Tuning a minibinder against a Bacillota 8-oxo-dGTP diphosphatase

The chemical problem at this site was that acidic and basic side chains lay intermingled with nonpolar ones, so a binder had to cover the greasy patches while accommodating the charges between them. The target was an 8-oxo-dGTP diphosphatase from Bacillota, and the binder was a 71-residue minibinder with three helices and a short tail. Every structure and binding outcome here was computed, not measured.

Target sequence: MKQVTAAIIRQDNKVLIAQRAADDECGLLWEFPGGKLEEGETPEECITREIKEELNLDVEVIDIFTTSIYRYNSQDIKFTVFNVRLIGGNLRLNVHNQVKWVDINQLKNYNFMPADIEFVEKLVRDV

Starting binder: SELEKQVAKIFIQVYFDVRETLKEKGDSDPDAFERIFQRLMKEYLKENGLGEDVDEEIADKMFDKIFLKER

A model of the two together, with the target as the first chain:
């Protein structure tokens, strides 16, 4: 089973969204940053590592925002999305075109990667 | 590549169609998602003239980029 993590990075009443690089096949679509679990890693370790690698930010996992399971090519894929708190680091865009801090009610104005749209919908629904 | 970009657009379109279909039926079965997704992917690729040109490698690459956050 493959596992993927993503982060809802919260500060005040805003969440951080990140835009995929322009040269990506899905370029300029928005996402909540994250990535695939590596061998021997917990999901919490994974999301902390991914945020550091992608954005040079230090985060603390608060709790699980949501999970979802897909099946593709007879393989289960589990997404674990964490609520996290920004605790340090110095923002650097190592892989993304840009980032924005946005109010949850403004998320509908952004075109998200397909896998992330359900997270946007849940964020909006839960307010 | 241009082929990969076309496949990504089709992937996205199919994803939303399958999601709406399962939402209307109230079906949360992961096997149902895969069956309908693969059927619609085949149909949409054929409709766009790509049915025989997209192999398993290209499809897996686009899935990884779209759903697994592959860079």
């Amino acid at each position: 089973m493959k596992q993927v993590t993503a982060a809802i990075i919260r500060q005040d009443n805003k969440v951080l969204i990140a835009q995929r690089a322009a040269d990506d096949e899905c370029g300029l679509l928005w996402e909540f940053p994250g990535g695939k679990l590596e061998e021997g890693e917990t999901p919490e370790e994974c999301i902390t590592r991914e945020i550091k690698e992608e954005l040079n930010l230090d985060v603390e996992v608060i709790d699980i925002f949501t999970t979802s399971i897909y099946r593709y090519n007879s393989q289960d894929i589990k997404f674990t999305v964490f609520n996290v708190r920004l605790i340090g680091g110095n923002l650097r865009l190592n892989v993304h075109n840009q980032v924005k801090w946005v109010d949850i009610n403004q998320l509908k104005n952004y075109n998200f990667m397909p896998a992330d749209i359900e997270f946007v919908e849940k964020l909006v629904r839960d307010v | 590549s241009e082929l990969e970009k076309q496949v990504a657009k089709i992937f996205i379109q199919v994803y939303f169609d399958v999601r709406e279909t399962l939402k209307e039926k109230g079906d949360s079965d992961p096997d149902a998602f895969e069956r309908i997704f693969q059927r619609l992917m085949k149909e949409y690729l054929k409709e766009n003239g790509l049915g025989e040109d997209v192999d398993e490698e290209i499809a897996d690459k686009m899935f990884d980029k779209i759903f697994l956050k592959e860079r």

In the starting model, helix 1 ran past target Glu25, Pro114 and Glu121, while helix 2 followed target residues 70 to 74. Helix 3 reached both regions, and the tail entered a pocket lined by target Val4, Glu31 and Asp116. Each round was built on and compared with the parent sequence, meaning the best design up to that point.

1. E34Q, K69Y and R71A were predicted to impair binding. In the parent, Glu34 on helix 2 hydrogen bonded to the target backbone at Asn73 and Ser74, while tail residues Lys69 and Arg71 formed salt bridges in the acidic pocket. Removing both positive charges was a plausible cause, but the variant could not be placed reliably, leaving its contacts unknown.

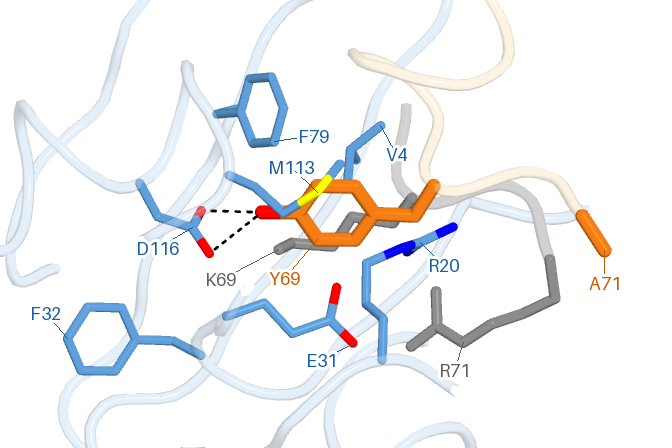
K69Y and R71A near target Glu31 and Asp116, with old side chains in gray, new ones in orange and target residues in blue. Dashes in these pictures mark polar contacts in a single prediction; only those that persist from model to model count as bonds in the text.

2. F11L, K61R and R71D left predicted binding about the same, so the parent stayed. Positions 11 and 61 had little target contact either way. Binder Arg71 had paired with target Glu31 and Glu54, whereas aspartate only grazed target Arg20. Those terminal salt bridges apparently contributed little.

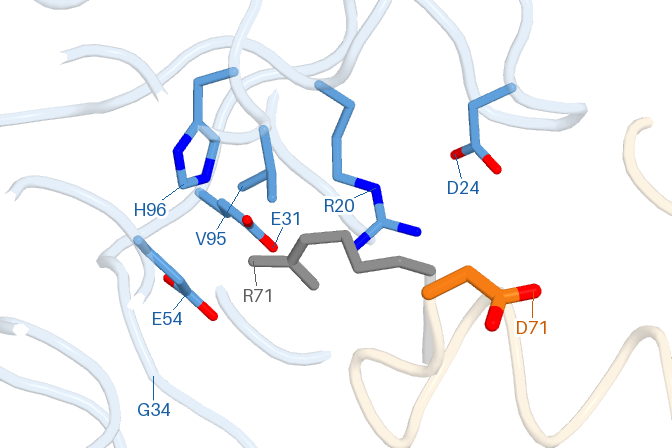
R71D among target Arg20, Glu31, Glu54 and His96.

3. With F37K, Q38Y and E70Q, predicted binding was weaker. On helix 2, Phe37 had rested against target Tyr72 and Gln38 had hydrogen bonded to target Asn73, while the tail's Glu70 paired with target Lys36. Losing the ring or the charge pair could have mattered, but no trustworthy model of the complex emerged.

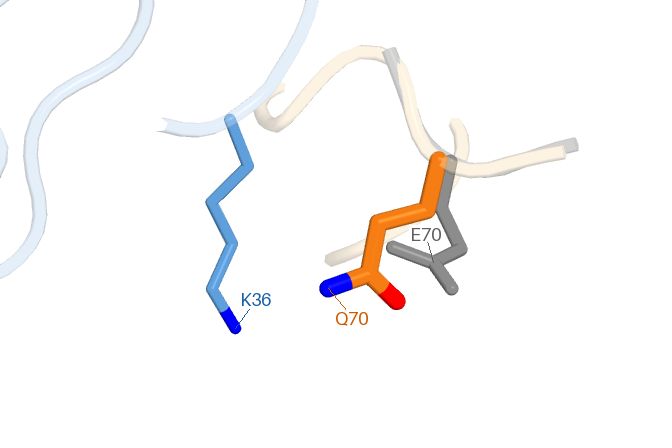
E70Q beside target Lys36.

4. F16I and A59D made no appreciable difference to predicted binding and were not kept. Isoleucine preserved the nonpolar contact between helix 1 and target Ile117. On helix 3, Asp59 gained a hydrogen bond to target Tyr72 as neighboring Asp60 lost its own to target Asn73, perhaps an even trade.

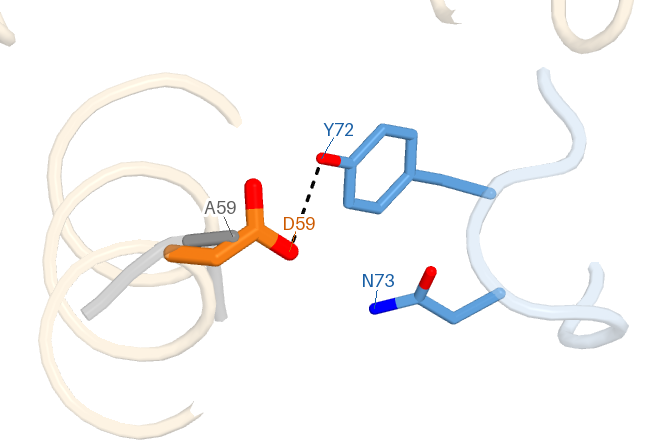
A59D near target Tyr72 and Asn73.

5. K5H with K65E weakened predicted binding. Both lysines had lain against target Glu25, and Lys65 on helix 3 formed a salt bridge with it. A glutamate there would be expected to repel that acid, although the variant's placement was too uncertain to confirm this.

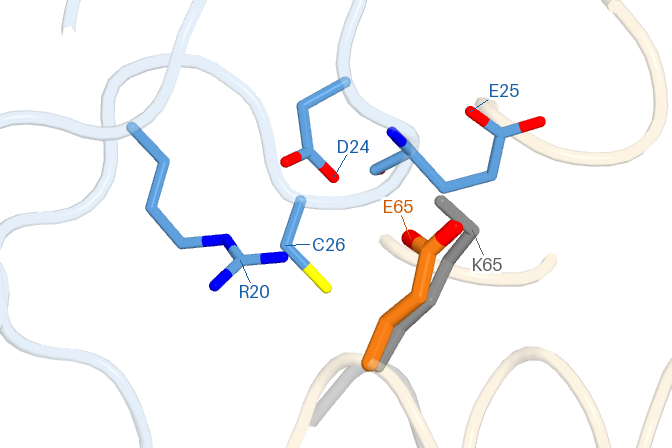
K65E near target Arg20, Asp24, Glu25 and Cys26.

6. R19Y, M41E and D60Q made predicted binding far stronger, and this variant became the parent sequence. On helix 1, Tyr19 replaced a salt bridge to target Glu121 with a hydrogen bond and also leaned on target Glu118. Glu41 on helix 2 touched and hydrogen bonded to target Tyr72, where methionine had made no lasting contact. Gln60 kept the bond to target Asn73 and also reached Tyr72. Fuller engagement of that tyrosine was a reasonable explanation, though no mutation was tested alone.

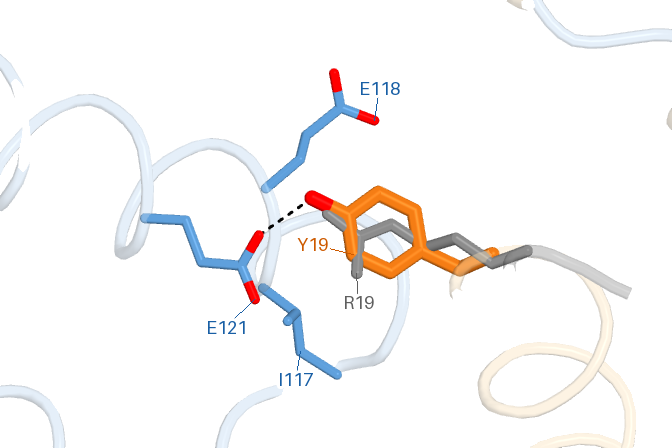
R19Y beside target Ile117, Glu118 and Glu121.

7. After F11M, A59L and Q60G, predicted binding was essentially unchanged, and the parent was retained. Positions 11 and 59 still only brushed target Tyr72. Glycine gave up Gln60's contacts with target Tyr72 and Asn73, suggesting that these were dispensable or offset by gains elsewhere, such as binder Phe16 meeting target Ile117.

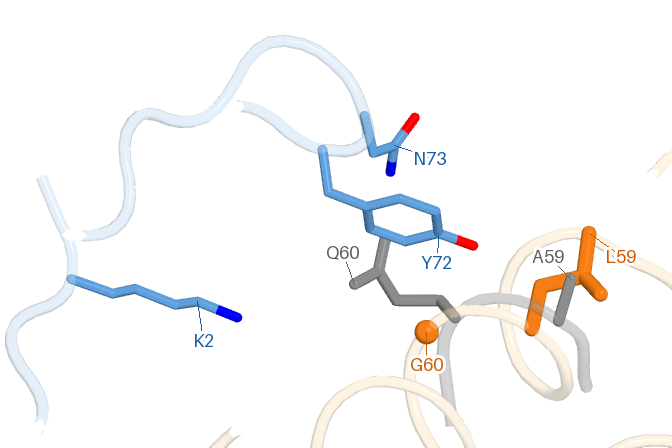
Q60G and A59L near target Lys2, Tyr72 and Asn73.

8. E4D, F11E and E34L were predicted to impair binding severely. Neither Asp4 nor Glu11 held on to the target. Leu34 still touched target Tyr72 but could not accept the hydrogen bonds that glutamate had received from the backbone of target Asn73 and Ser74. A carboxylate suits exposed backbone amides, making that loss a likely contributor, though the new charge at position 11 might also have disturbed the binder's fold.

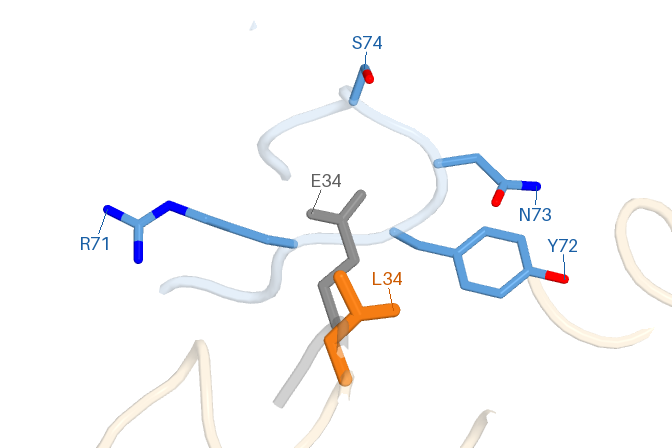
E34L against target Arg71, Tyr72, Asn73 and Ser74.

9. Y19R alone had little effect on predicted binding, so the parent kept tyrosine. Arginine restored the salt bridge to target Glu121 in place of the ring's contacts and hydrogen bond. The two seemed interchangeable, which pointed to positions 41 and 60 as the likelier source of the gain in round 6.

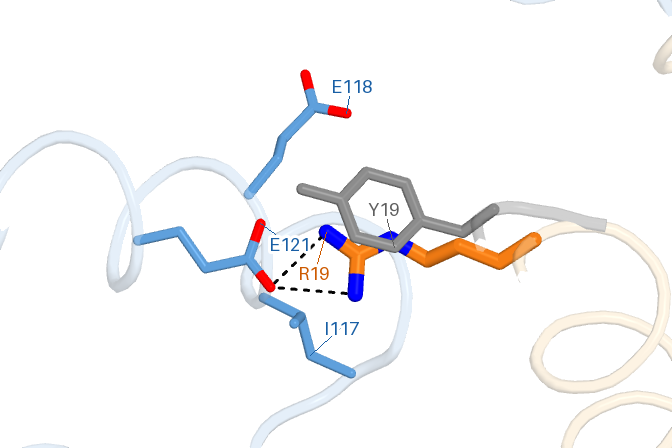
Y19R beside target Ile117, Glu118 and Glu121.

10. E4L was predicted to improve binding and was carried forward. Glu4, near the start of helix 1, had pressed against target Glu25, putting like charges close together. Leucine kept the contact without the charge, so relief of repulsion probably explained the gain.

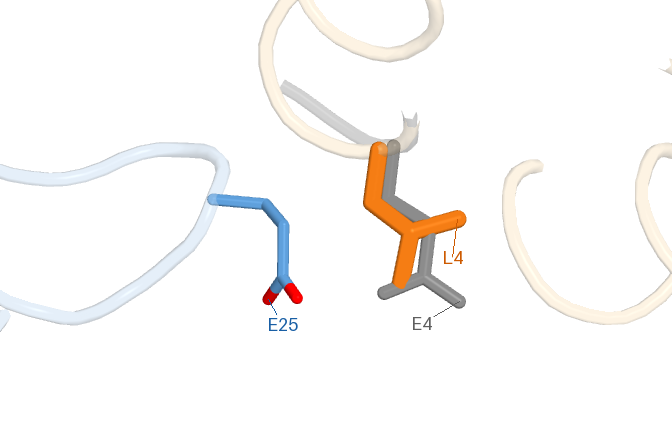
E4L next to target Glu25.

11. With K5G, A8E and E70R, predicted binding became weaker. Gly5 lost most of lysine's contact with target Glu25. Glu8 gained a hydrogen bond to the backbone of target Cys26 but brought negative charge close to target Asp24 and Glu25. In the tail, Arg70 kept its backbone bond to target Arg20 and lost the salt bridge to target Lys36. Poorer charge matching in both regions was a plausible cause.

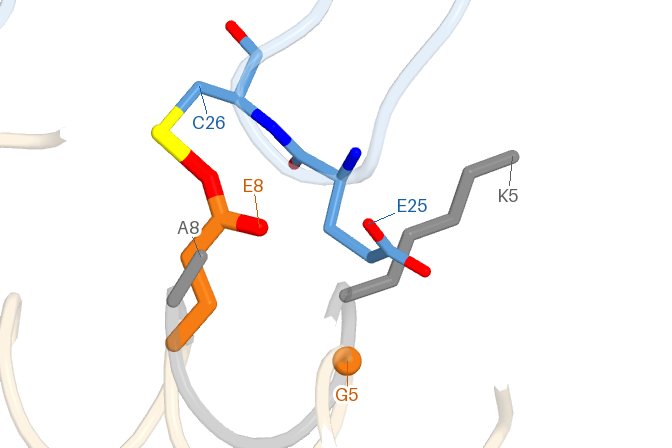
A8E and K5G near target Glu25 and Cys26.

12. E41H, F63L and L68F gave much weaker predicted binding. His41 still hydrogen bonded to target Tyr72 but no longer nestled against it. Leu63 on helix 3 kept target Tyr72 and lost Ile77, while Phe68 in the tail touched the same residues as leucine had. A looser fit around Tyr72 and Ile77 may have contributed, although these modest changes did not fully explain so large a drop.

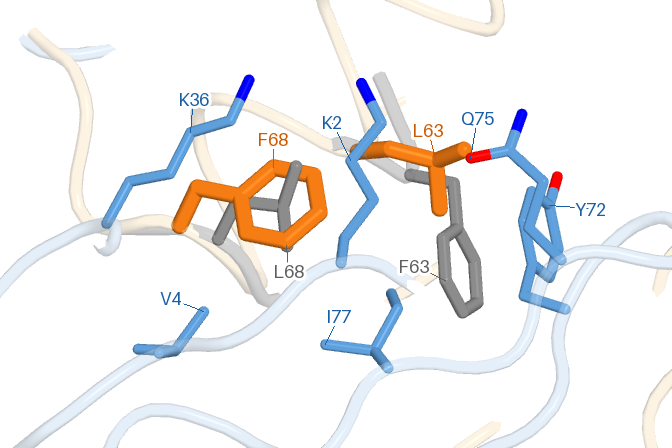
L68F and F63L among target Lys2, Val4, Tyr72 and Ile77.

13. L4F, E41D and F63H sharply weakened predicted binding. Phe4 still met target Glu25, but Asp41, a methylene shorter than glutamate, no longer reached target Tyr72. His63 remained against target Tyr72 and Ile77, placing a more polar ring on a nonpolar surface. Either change near the tyrosine could have been costly.

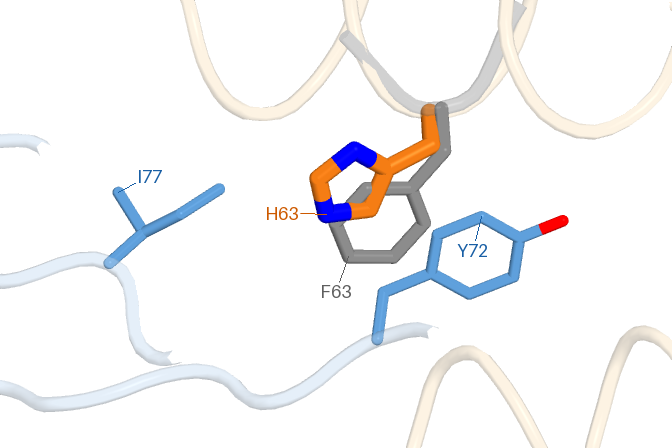
F63H against target Tyr72 and Ile77.

14. I12N, Y15R and K69L were predicted to impair binding. Asn12 and Arg15 stayed on target Pro114 but offered it more polar surfaces, and position 15 exchanged its contacts with target Tyr70 for a salt bridge to target Glu118. Leu69 remained in the pocket without lysine's salt bridges to target Glu31 and Asp116 or its bond to the Phe32 backbone. Leaving those acids unpartnered probably contributed.

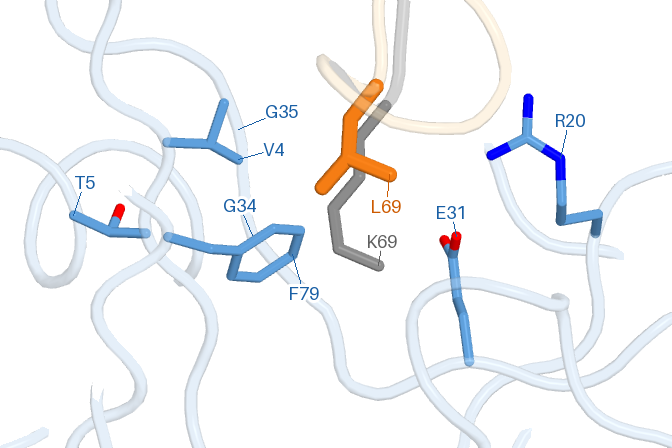
K69L among target Val4, Glu31, Gly34, Gly35 and Phe79.

15. F11L, Q60F and K65L left predicted binding far weaker. Leu11 made no lasting contact, and Phe60 lay against target Tyr72 and Asn73 without glutamine's hydrogen bond. Leu65 lost the salt bridge to target Glu25 and only skimmed the surface. Since F11L and the loss of Gln60 had been tolerated in other combinations, suspicion fell on K65L or the added bulk at position 60.

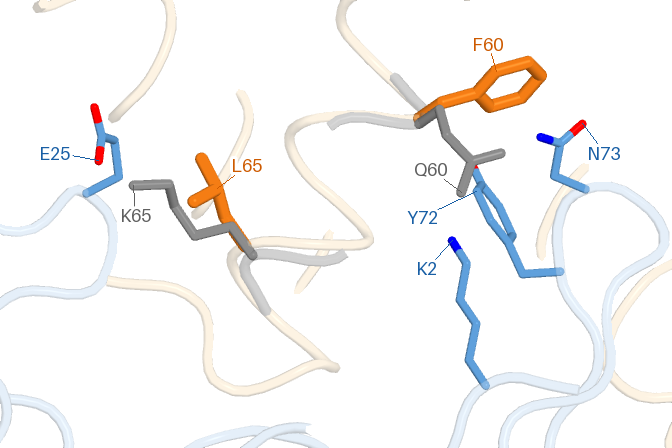
K65L and Q60F with target Glu25, Tyr72 and Asn73.

16. Y19R, D29S and Q38L strengthened predicted binding, and all three entered the parent sequence. Arg19 again paired with target Glu121, while loop position 29 had no stable target contact before or after. Leu38 gave up a hydrogen bond to target Asn73 but stayed against Tyr72, where a nonpolar side chain may have fitted better. Y19R alone had been neutral, so the other mutations were the likelier contributors.

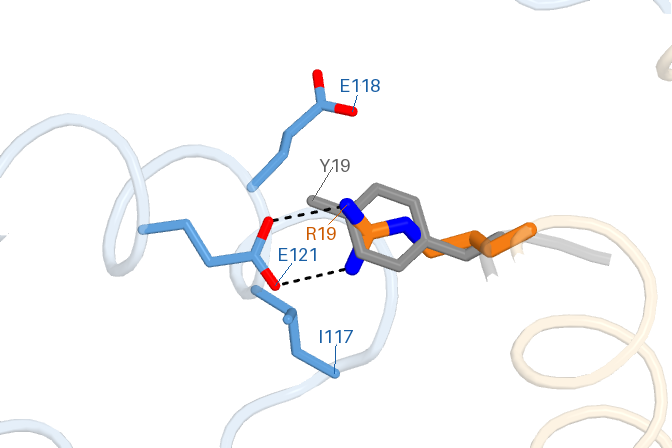
Y19R with target Ile117, Glu118 and Glu121.

17. D31E and I66L were predicted to improve binding, and both were kept. Binder Glu31 on helix 2 retained the salt bridge to target Arg71, and Leu66 on helix 3 touched target Cys26 and Pro114 just as isoleucine had. Better reach or shape was possible, but the contacts did not explain the gain.

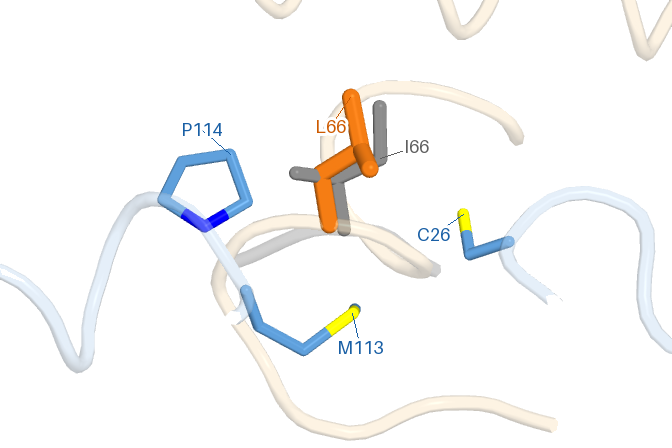
I66L among target Cys26, Met113 and Pro114.

18. L66P by itself made predicted binding much weaker. Proline kept contact with target Pro114 but lost Cys26, and neighboring binder Phe67 slipped off Pro114. With its short reach and no backbone amide hydrogen, proline probably filled the space poorly and distorted the end of helix 3.

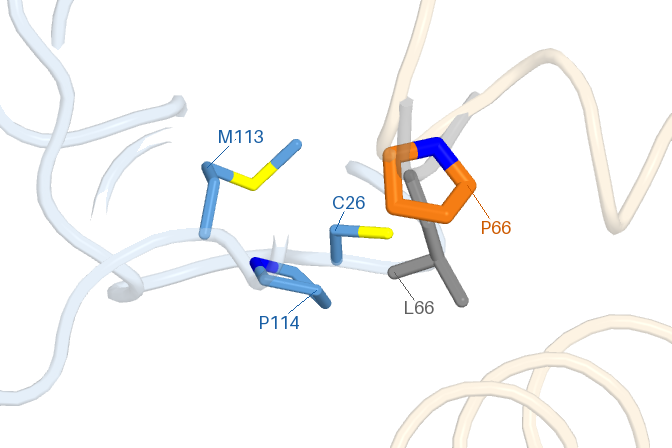
L66P among target Cys26, Met113 and Pro114.

The best design was the one from round 17, with a confidently modelled interface and far stronger predicted binding than the start. It carried E4L, D29S, D31E, Q38L, M41E, D60Q and I66L, position 19 having returned to arginine.

Final binder: SELLKQVAKIFIQVYFDVRETLKEKGDSSPEAFERIFLRLEKEYLKENGLGEDVDEEIAQKMFDKLFLKER

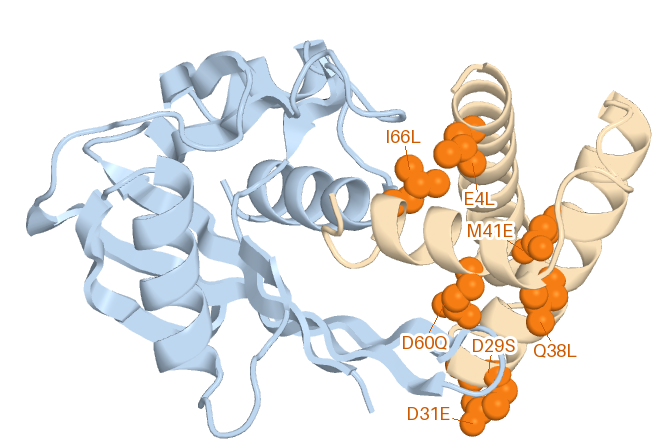
The whole final complex, with the target in pale blue, the binder in pale orange and side chains that differ from the start as orange spheres.

Overall, the predictions favored surrounding target Tyr72 with nonpolar binder residues (Phe37, Leu38 and Phe63), edged by glutamates: Glu41 for the tyrosine itself, Glu34 for the adjacent backbone and Glu31 for target Arg71. They also favored keeping binder Lys65 by target Asp24 and Glu25, Lys69 in the acidic pocket, Glu70 by target Lys36, and Ile12 and Tyr15 over target Pro114. These preferences were inferred from combined mutations. Single mutations gave firmer support for leucine over glutamate at binder position 4, and for leucine over proline at position 66, where it spanned target Cys26 and Pro114.

Binder position 19 accepted arginine or tyrosine, and the binder's terminal Arg71 appeared dispensable despite its salt bridges. The predictions disfavored variants that put acids beside target Glu25, removed Lys65 or Lys69, shortened or neutralized Glu34 or Glu41, or replaced Phe63 with a smaller or more polar side chain.